Client: The target is a minimal CRISPR polymerase domain-containing protein from Streptosporangiaceae, possibly just one domain of it: MAQLSHSAQVIYAYFDGDDVGPQLELRLLDNEIEEARTYSLSVSKALNRVREMLEAAGVSDVIACGGDDLIVSWPRGSISLKTINEIAADFHRLSGRTMSVGIGRSPREAAENLHRAKLMGKNQVVLPVEAAE

The starting binder is a nanobody: QVQLQESGGGLVQAGGSLRLSCAASGSTYRIAQMGWYRQAPGKLRELVAAINNGGNTLYADSVKGRFTISRDNAKNTVYLQMNSLKAEDTAVYYCNAIATVNRIGIQYWGQGTQVTVSS

Predicted starting complex, target first:
Amino acid sequence: MAQLSHSAQVIYAYFDGDDVGPQLELRLLDNEIEEARTYSLSVSKALNRVREMLEAAGVSDVIACGGDDLIVSWPRGSISLKTINEIAADFHRLSGRTMSVGIGRSPREAAENLHRAKLMGKNQVVLPVEAAE
Amino acid sequence: QVQLQESGGGLVQAGGSLRLSCAASGSTYRIAQMGWYRQAPGKLRELVAAINNGGNTLYADSVKGRFTISRDNAKNTVYLQMNSLKAEDTAVYYCNAIATVNRIGIQYWGQGTQVTVSS
Repeated sequence: MAQLSHSAQVIYAYFDGDDVGPQLELRLLDNEIEEARTYSLSVSKALNRVREMLEAAGVSDVIACGGDDLIVSWPRGSISLKTINEIAADFHRLSGRTMSVGIGRSPREAAENLHRAKLMGKNQVVLPVEAAE
Repeated sequence: QVQLQESGGGLVQAGGSLRLSCAASGSTYRIAQMGWYRQAPGKLRELVAAINNGGNTLYADSVKGRFTISRDNAKNTVYLQMNSLKAEDTAVYYCNAIATVNRIGIQYWGQGTQVTVSS
């Protein structure tokens, strides 16, 4: 009888809003308090939407959540690239900001891939890749 | 489909220098970034340096000031100049490229080149 082995590998993802802080700062430097308040609320609403979508898609752990970022993990295969792109699209629709995402097989790889996404010009998802054969 | 070919690895004495090269071929028009990783036996693979098409760079703290990444965009080739080499720099060095399609960065890897720093 053949035994089937399922990978229990965990995928880590680091979702980070692009230029969220600088956009708030621009409003504050111009003394636009109501615009700053509206913007800040829109970012919070957008991040809540991101969490909702990830939870619905099968996130197994929310490791950290800041004002514009989210670190999560899920079992490999539970969350599709299509879903990740939809999440970034909803964040943009609600906040006006794009989102960069680093995905890895460890927290370090996810963070490194986020840094690579930022270096590429932001608004990117950088995936882990299997080691070259 | 991107293929990466590393060269320039070898044995070098501590304090010495070595220059790694990596040439990309295939569907290179979507490459947005190239870089180098390294992995020593029993250790996790780590990012060493990366460079985007505009020349902006990223370095690991452990190599800042000693390593320089550069790119020849016309040749789709990235270089890593490694100076003041230390025993802890001994590792397999992997070339890496990120190609982008619809905001998705897909990574490609070379087979690796061994760098051994002897005292």

Where do they meet?

Consultant: Numbering runs sequentially along each chain, with no antibody scheme. The binder's CDR1, CDR2 and framework face a target helix carrying Asn113, His115, Arg116, Leu119 and Met120. Its CDR3 pairs, backbone to backbone, with the target strand containing Val125 and Leu127. All structures and binding effects here are computed, not measured, and may be mistaken.

Client: The first mutant has Asn56Asp in CDR2 and Thr100Ser in CDR3. Asn56 grazes the target's Leu119, and Thr100 its Met120 and Gln124. What happens?

Consultant: The predicted effect is strongly positive, and this becomes the running best. Ser100 hydrogen-bonds to the target's Gln124, while Asp56 has no lasting contact. The smaller serine may place its hydroxyl more easily, though neither edit can take the credit alone.

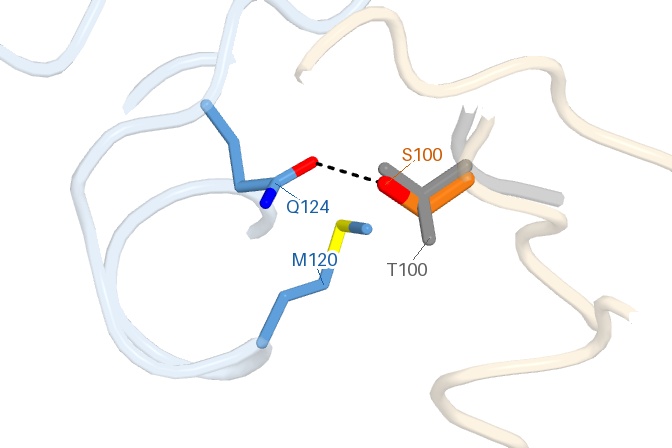
Thr100Ser beside Met120 and Gln124, with the old side chain gray, the new one orange and target residues blue. In every panel, a dashed line is a polar contact in that particular model; the description keeps to bonds found in a majority of the models.

Client: What about Gln33Leu with Gln107Phe? Gln33, in CDR1, rests on the target's Leu119 and Met120 and bonds to the Met120 backbone. Gln107, in CDR3, hydrogen-bonds to its Asn113, Arg116 and Leu127 backbone.

Consultant: The modelled interaction gets much weaker. Leu33 lies against the target's Arg116, Leu119 and Met120, and Phe107 against Val126 and Val129. Neither side chain can hydrogen-bond, which may be the cost.

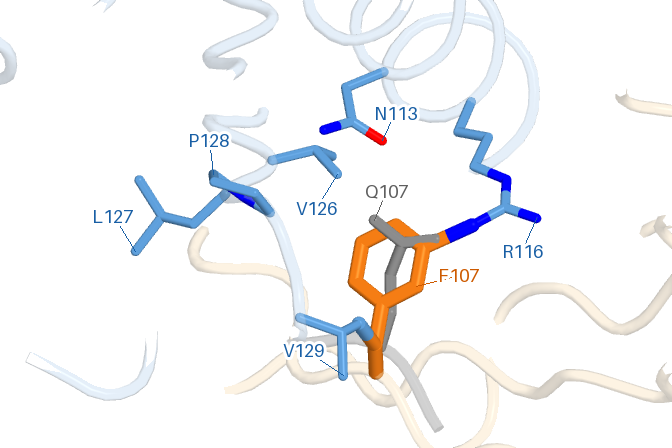
Gln107Phe with the target's Asn113, Arg116, Val126 and Leu127.

Client: And Gln33Leu alone, replacing that same glutamine on the target's Leu119 and Met120?

Consultant: That is computed to be favorable and joins the running best. Leu33 gives up the hydrogen bond but touches the target's Arg116 as well as Leu119 and Met120, a greasy patch that probably suits leucine. This points to Gln107Phe as the previous mutant's problem.

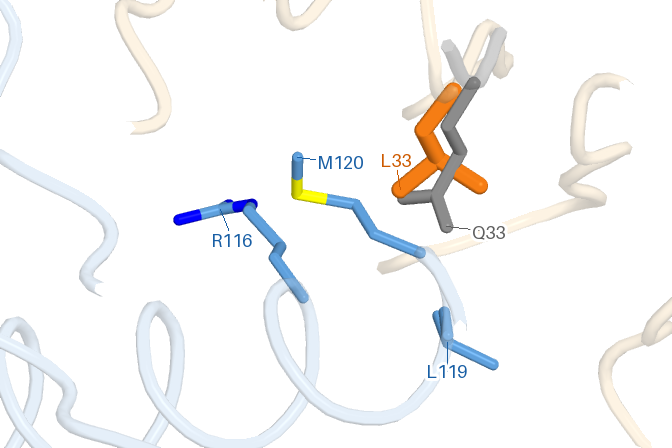
Gln33Leu with the target's Arg116, Leu119 and Met120.

Client: Next come Ser100Tyr and Gly105Ile. Ser100 bonds to the target's Gln124, and Gly105 pairs with the backbone of its Val125 and Leu127.

Consultant: They are predicted to destabilize the complex severely, and no reliable binding arrangement emerges. Both add bulk near the target strand, so crowding is plausible at either position.

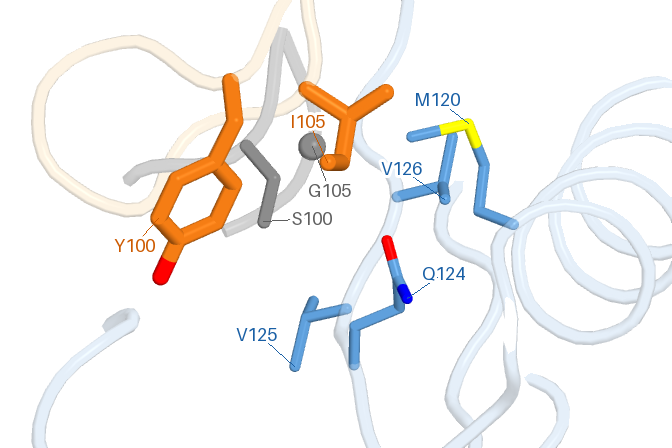
Gly105Ile and Ser100Tyr near the target's Met120, Gln124, Val125 and Val126.

Client: How do Leu33Pro and Gly105Asn fare? Leu33 covers the target's Arg116, Leu119 and Met120, and Gly105 makes that strand pairing.

Consultant: The predicted effect is very negative, with the binder's placement left uncertain. Proline restricts the backbone and removes its NH, while asparagine may not fit where glycine does. Either could be responsible.

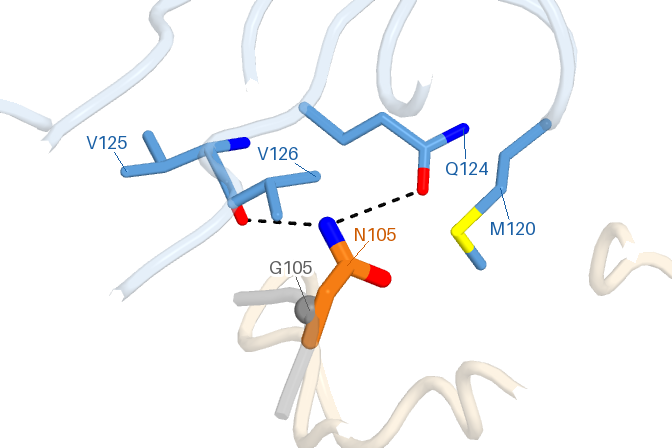
Gly105Asn near the target's Met120, Gln124, Val125 and Val126.

Client: Consider Ser100Gly with Gln107Ile. Ser100 hydrogen-bonds to the target's Gln124, and Gln107 to its Asn113 and Leu127 backbone.

Consultant: This mutant is computed to be highly unfavorable. Gly100 makes no steady contact. Ile107 touches the target's Arg116 and Pro128 and pairs with Leu127 through its backbone, but cannot bond to Asn113. The lost side-chain hydrogen bonds probably outweigh the new packing.

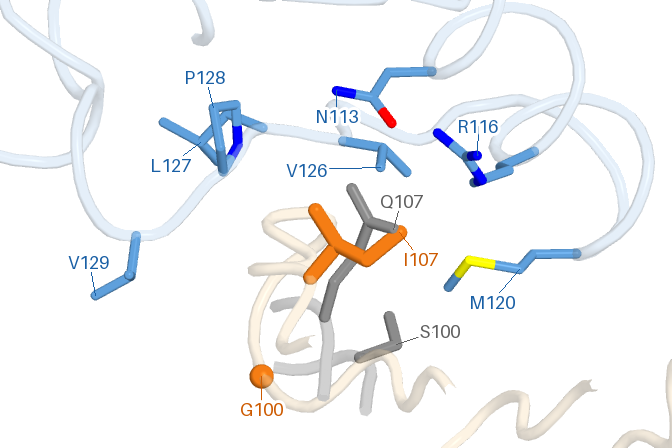
Gln107Ile and Ser100Gly with the target's Asn113, Arg116, Met120, Leu127 and Pro128.

Client: What of Leu33Val with Ser100Thr? Leu33 reaches the target's Arg116, Leu119 and Met120, and Ser100 its Gln124.

Consultant: The pair is predicted to be very harmful. The shorter Val33 keeps the target's Leu119 and Met120 but misses Arg116, and Thr100 still bonds to Gln124. Branching close to the backbone may fit poorly at either position, but the contacts hardly explain so large a drop.

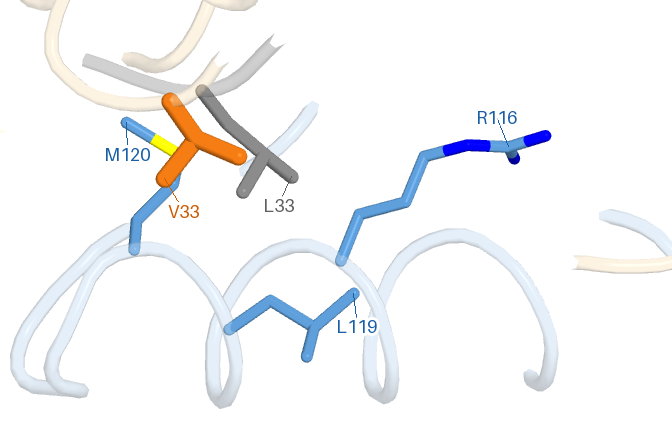
Leu33Val with the target's Arg116, Leu119 and Met120.

Client: Now Arg103Met and Gln107Met. Arg103, in CDR3, hydrogen-bonds to the target's Asn85 and Asn123 and pairs with Val125. Gln107 bonds to its Asn113 and Leu127.

Consultant: The modelled interaction gets far weaker. Met103 still touches the target's Asn123 and pairs with Val125, but Met107 touches only Val129. The binder's Gly105 also loses its bond to the target's Leu127, suggesting that the strand pairing frays without these polar anchors.

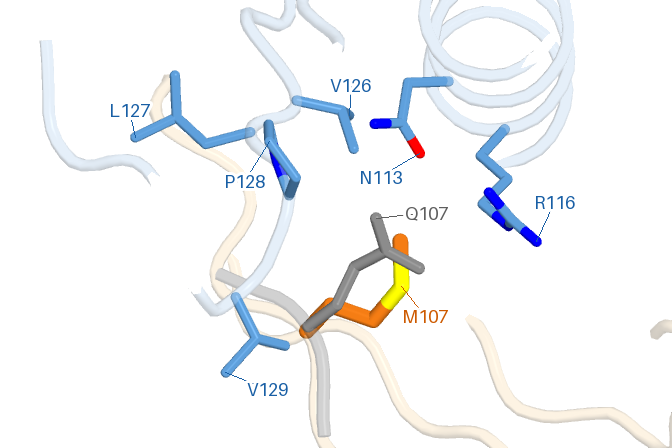
Gln107Met with the target's Asn113, Arg116, Leu127 and Val129.

Client: Suppose the edits are Ala32Glu and Arg103Asp. Ala32, in CDR1, sits on the target's Met120, and Arg103 bonds to its Asn85 and Asn123.

Consultant: The predicted effect is strongly negative, and the binder finds no convincing position. A charge beside methionine may be costly, or aspartate may be a poor substitute for a long hydrogen-bond donor.

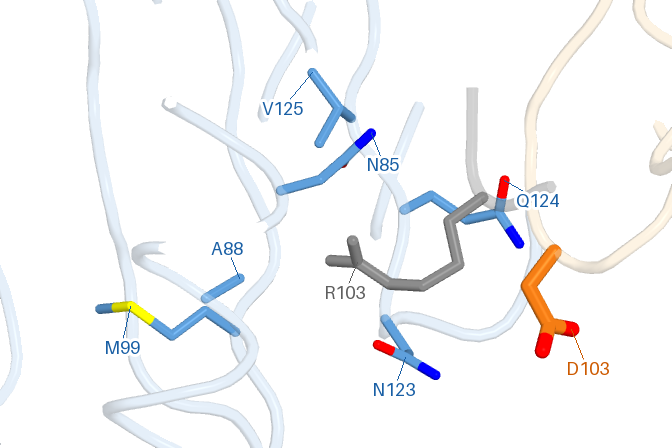
Arg103Asp near the target's Asn85, Asn123 and Val125.

Client: And Ala32Gln with Leu58Tyr? Ala32 touches the target's Met120, and Leu58, in CDR2, its Leu119.

Consultant: These are predicted to stabilize the complex, and both enter the running best. Gln32 keeps the target's Met120 and adds a hydrogen bond to Gln124, while Tyr58 spans His115 and Leu119. CDR3 also gains contacts with the target's Leu81, Asn85 and Leu127. Longer reach may help at both positions, though their shares are unknown.

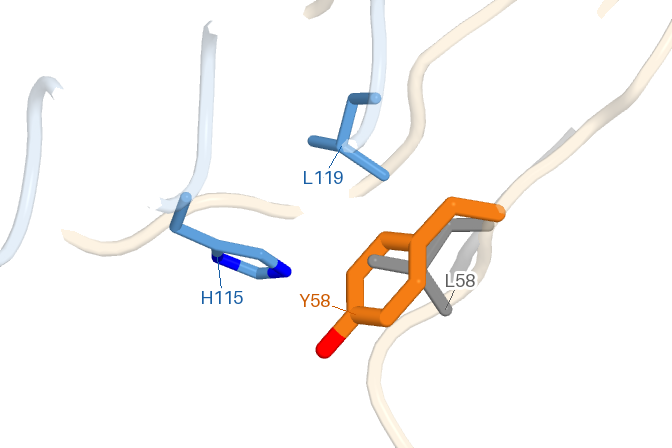
Leu58Tyr with the target's His115 and Leu119.

Client: Then there is Asn52Phe with Ser100Asn. Asn52, in CDR2, bonds to the target's Leu119 backbone and touches Met120. Ser100 bonds to its Gln124.

Consultant: That is computed to be very unfavorable, with no trustworthy model of the complex. Phenylalanine cannot replace the hydrogen bond at the helix end, and either larger residue might crowd the interface.

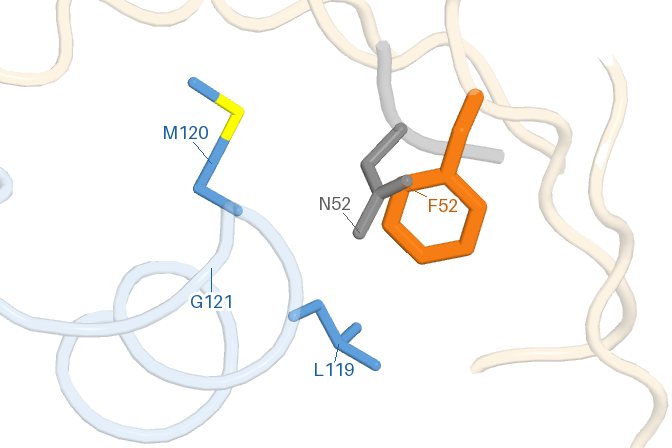
Asn52Phe near the target's Leu119, Met120 and Gly121.

Client: What does Gly105Arg do alone, where the glycine pairs with the target's Val125 and Leu127?

Consultant: It is predicted to destabilize the complex greatly, leaving no dependable pose. Here the edit is isolated. Together with the isoleucine and asparagine mutants, it suggests that the pairing leaves little room for a side chain.

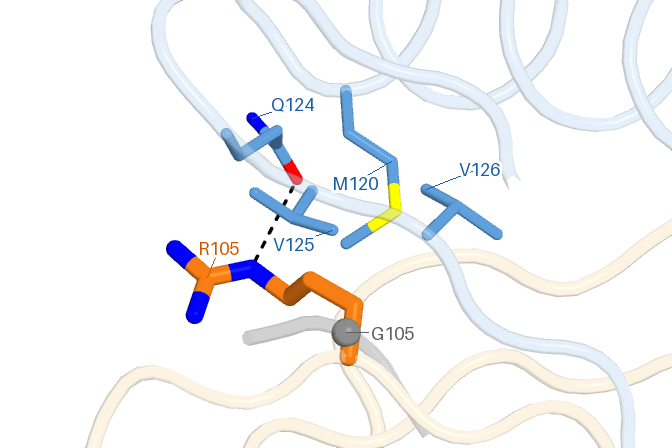
Gly105Arg near the target's Met120, Gln124, Val125 and Val126.

Client: How about Arg103His with Ile106Met? Arg103 bonds to the target's Asn85, Met99, Asn123 and Val125, and Ile106, also in CDR3, leans on its Leu127.

Consultant: They are predicted to be harmless but no improvement, so the running best stands. His103 keeps bonds to the backbone of the target's Asn123 and Val125, while Met106 only brushes Leu127. Arginine's charge and wider network therefore seem dispensable, at least in this combination.

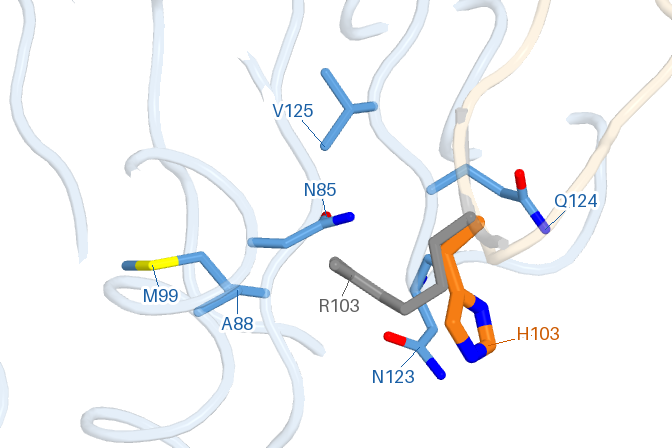
Arg103His with the target's Asn85, Met99, Asn123 and Val125.

Client: Take Leu33Asp and Ile106Pro. Leu33 lies on the target's Leu119 and Met120, and Ile106 on its Leu127.

Consultant: The modelled interaction gets much weaker. Asp33 forms a salt bridge with the target's Arg116, but the binder shifts, Pro106 has no stable contact, and the binder's Gly105 loses both strand bonds. Proline may distort the strand, or aspartate may suit the greasy patch poorly. The salt bridge evidently does not compensate.

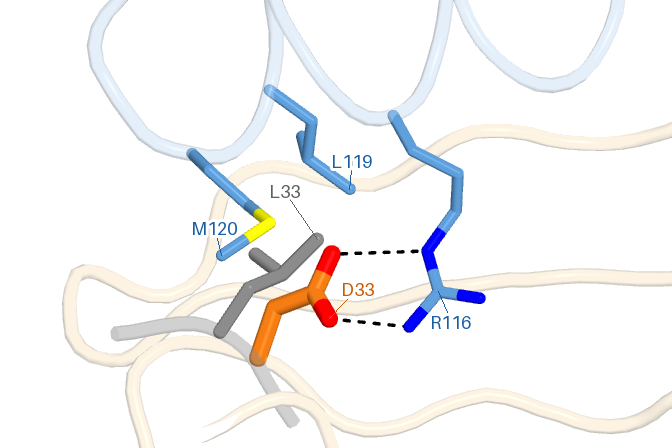
Leu33Asp with the target's Arg116, Leu119 and Met120.

Client: What about Ser100Arg alone, replacing the serine bonded to the target's Gln124?

Consultant: The predicted effect is negative. Arg100 lies along the target's Gln124 and bonds to the Asn123 backbone instead. The binder's Asn102 and Ile106 lose their contacts with the target's Asn85 and Leu127, so the long side chain may unsettle CDR3.

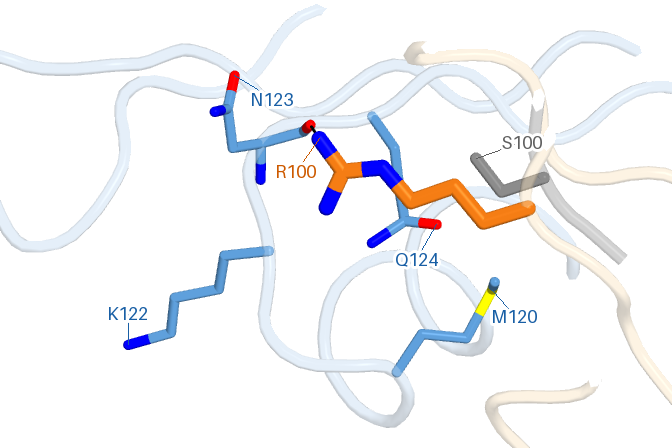
Ser100Arg with the target's Met120, Lys122, Asn123 and Gln124.

Client: And Ile106Trp, where isoleucine touches the target's Leu127?

Consultant: The modelled interaction is essentially unchanged, and the edit is not kept. Trp106 reaches the target's Leu81 as well as Leu127. The position seems to have room for a large hydrophobic group without rewarding it.

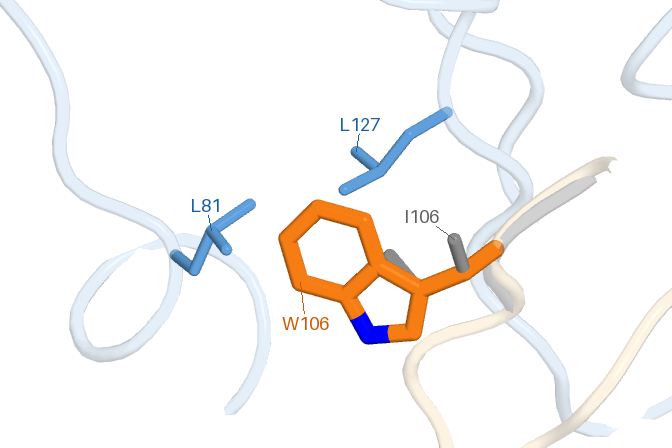
Ile106Trp with the target's Leu81 and Leu127.

Client: Another mutant has Ala50Lys and Ile98Tyr. Ala50, in CDR2, just skims the target's Leu119, while Ile98, in CDR3, sits against its Arg116 and Met120.

Consultant: This is predicted to be highly harmful, and no credible docking results. Both edits add bulk facing the helix, and lysine may bring positive charge near the target's Arg116. Their effects cannot be separated.

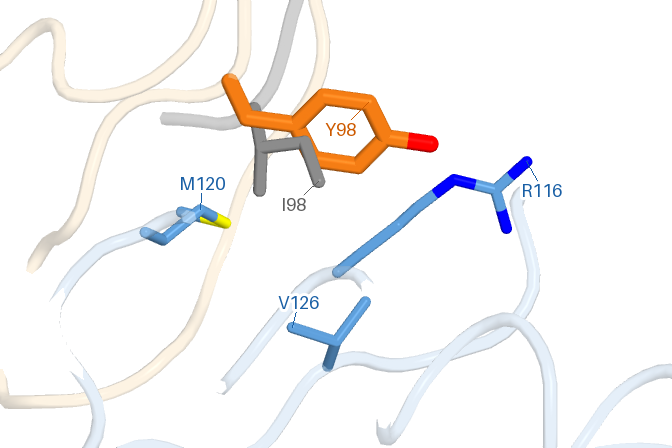
Ile98Tyr near the target's Arg116, Met120 and Val126.

Client: What follows from Arg103Thr with Gln107His? Arg103 bonds to the target's Asn85, Met99, Asn123 and Val125, and Gln107 to its Asn113, Arg116 and Leu127.

Consultant: The combination is computed to be unfavorable. Thr103 keeps the pairing with the target's Val125 but makes no side-chain hydrogen bonds. His107 holds Asn113 yet loses Arg116 and Leu127. Histidine may only partly mimic glutamine's amide, though the threonine could also contribute.

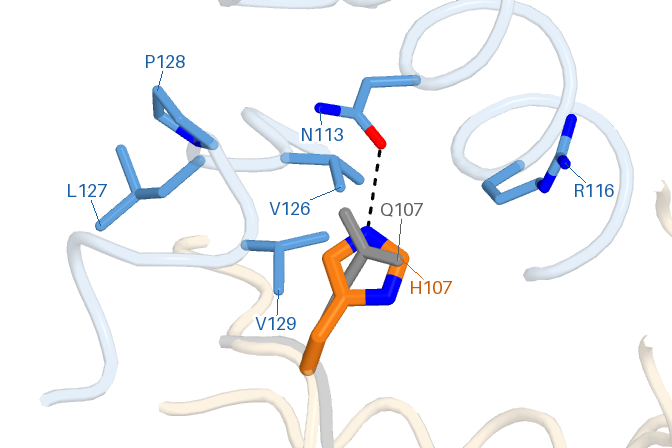
Gln107His with the target's Asn113, Arg116, Val126 and Leu127.

Client: Which design is best overall?

Consultant: The one carrying Ala32Gln, Gln33Leu, Asn56Asp, Leu58Tyr and Thr100Ser. It has a confidently modelled interface and is predicted to bind far better than the start. Its sequence is: QVQLQESGGGLVQAGGSLRLSCAASGSTYRIQLMGWYRQAPGKLRELVAAINNGGDTYYADSVKGRFTISRDNAKNTVYLQMNSLKAEDTAVYYCNAIASVNRIGIQYWGQGTQVTVSS

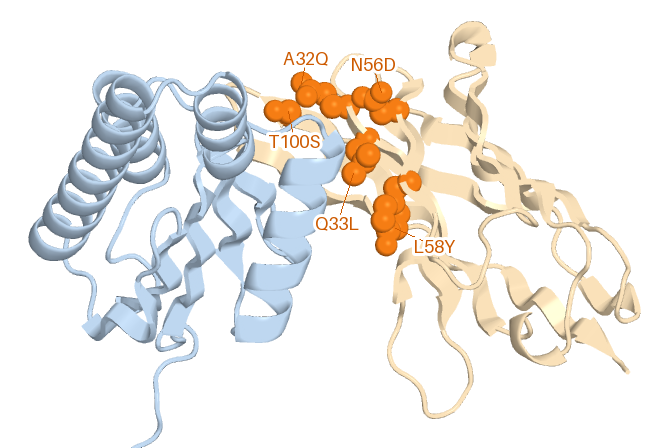
The whole final complex, with the target pale blue, the binder pale orange and side chains that differ from the start as orange spheres.

Client: So what does this target want from a binder?

Consultant: The predictions favor a CDR3 paired with the target's Val125 and Leu127, with glycine at binder position 105 and polar anchors around it. These are a small serine at 100 for the target's Gln124, arginine or perhaps histidine at 103 for Asn123, and glutamine at 107 for Asn113, Arg116 and Leu127. Position 106 accepts several hydrophobic side chains.

Against the target's helix, they favor leucine at 33 over Leu119 and Met120, with Gln32 and Tyr58, as a pair, extending the contact. The binder's Asn52 and Ile98 are best kept, although each is only varied alongside another edit.

The predictions argue against a side chain at 105, bulk at 100 and nonpolar replacements at 107. On weaker evidence from paired edits, they also discourage proline at 33 or 106, aspartate at 33 or 103, and larger residues at 50, 52 or 98.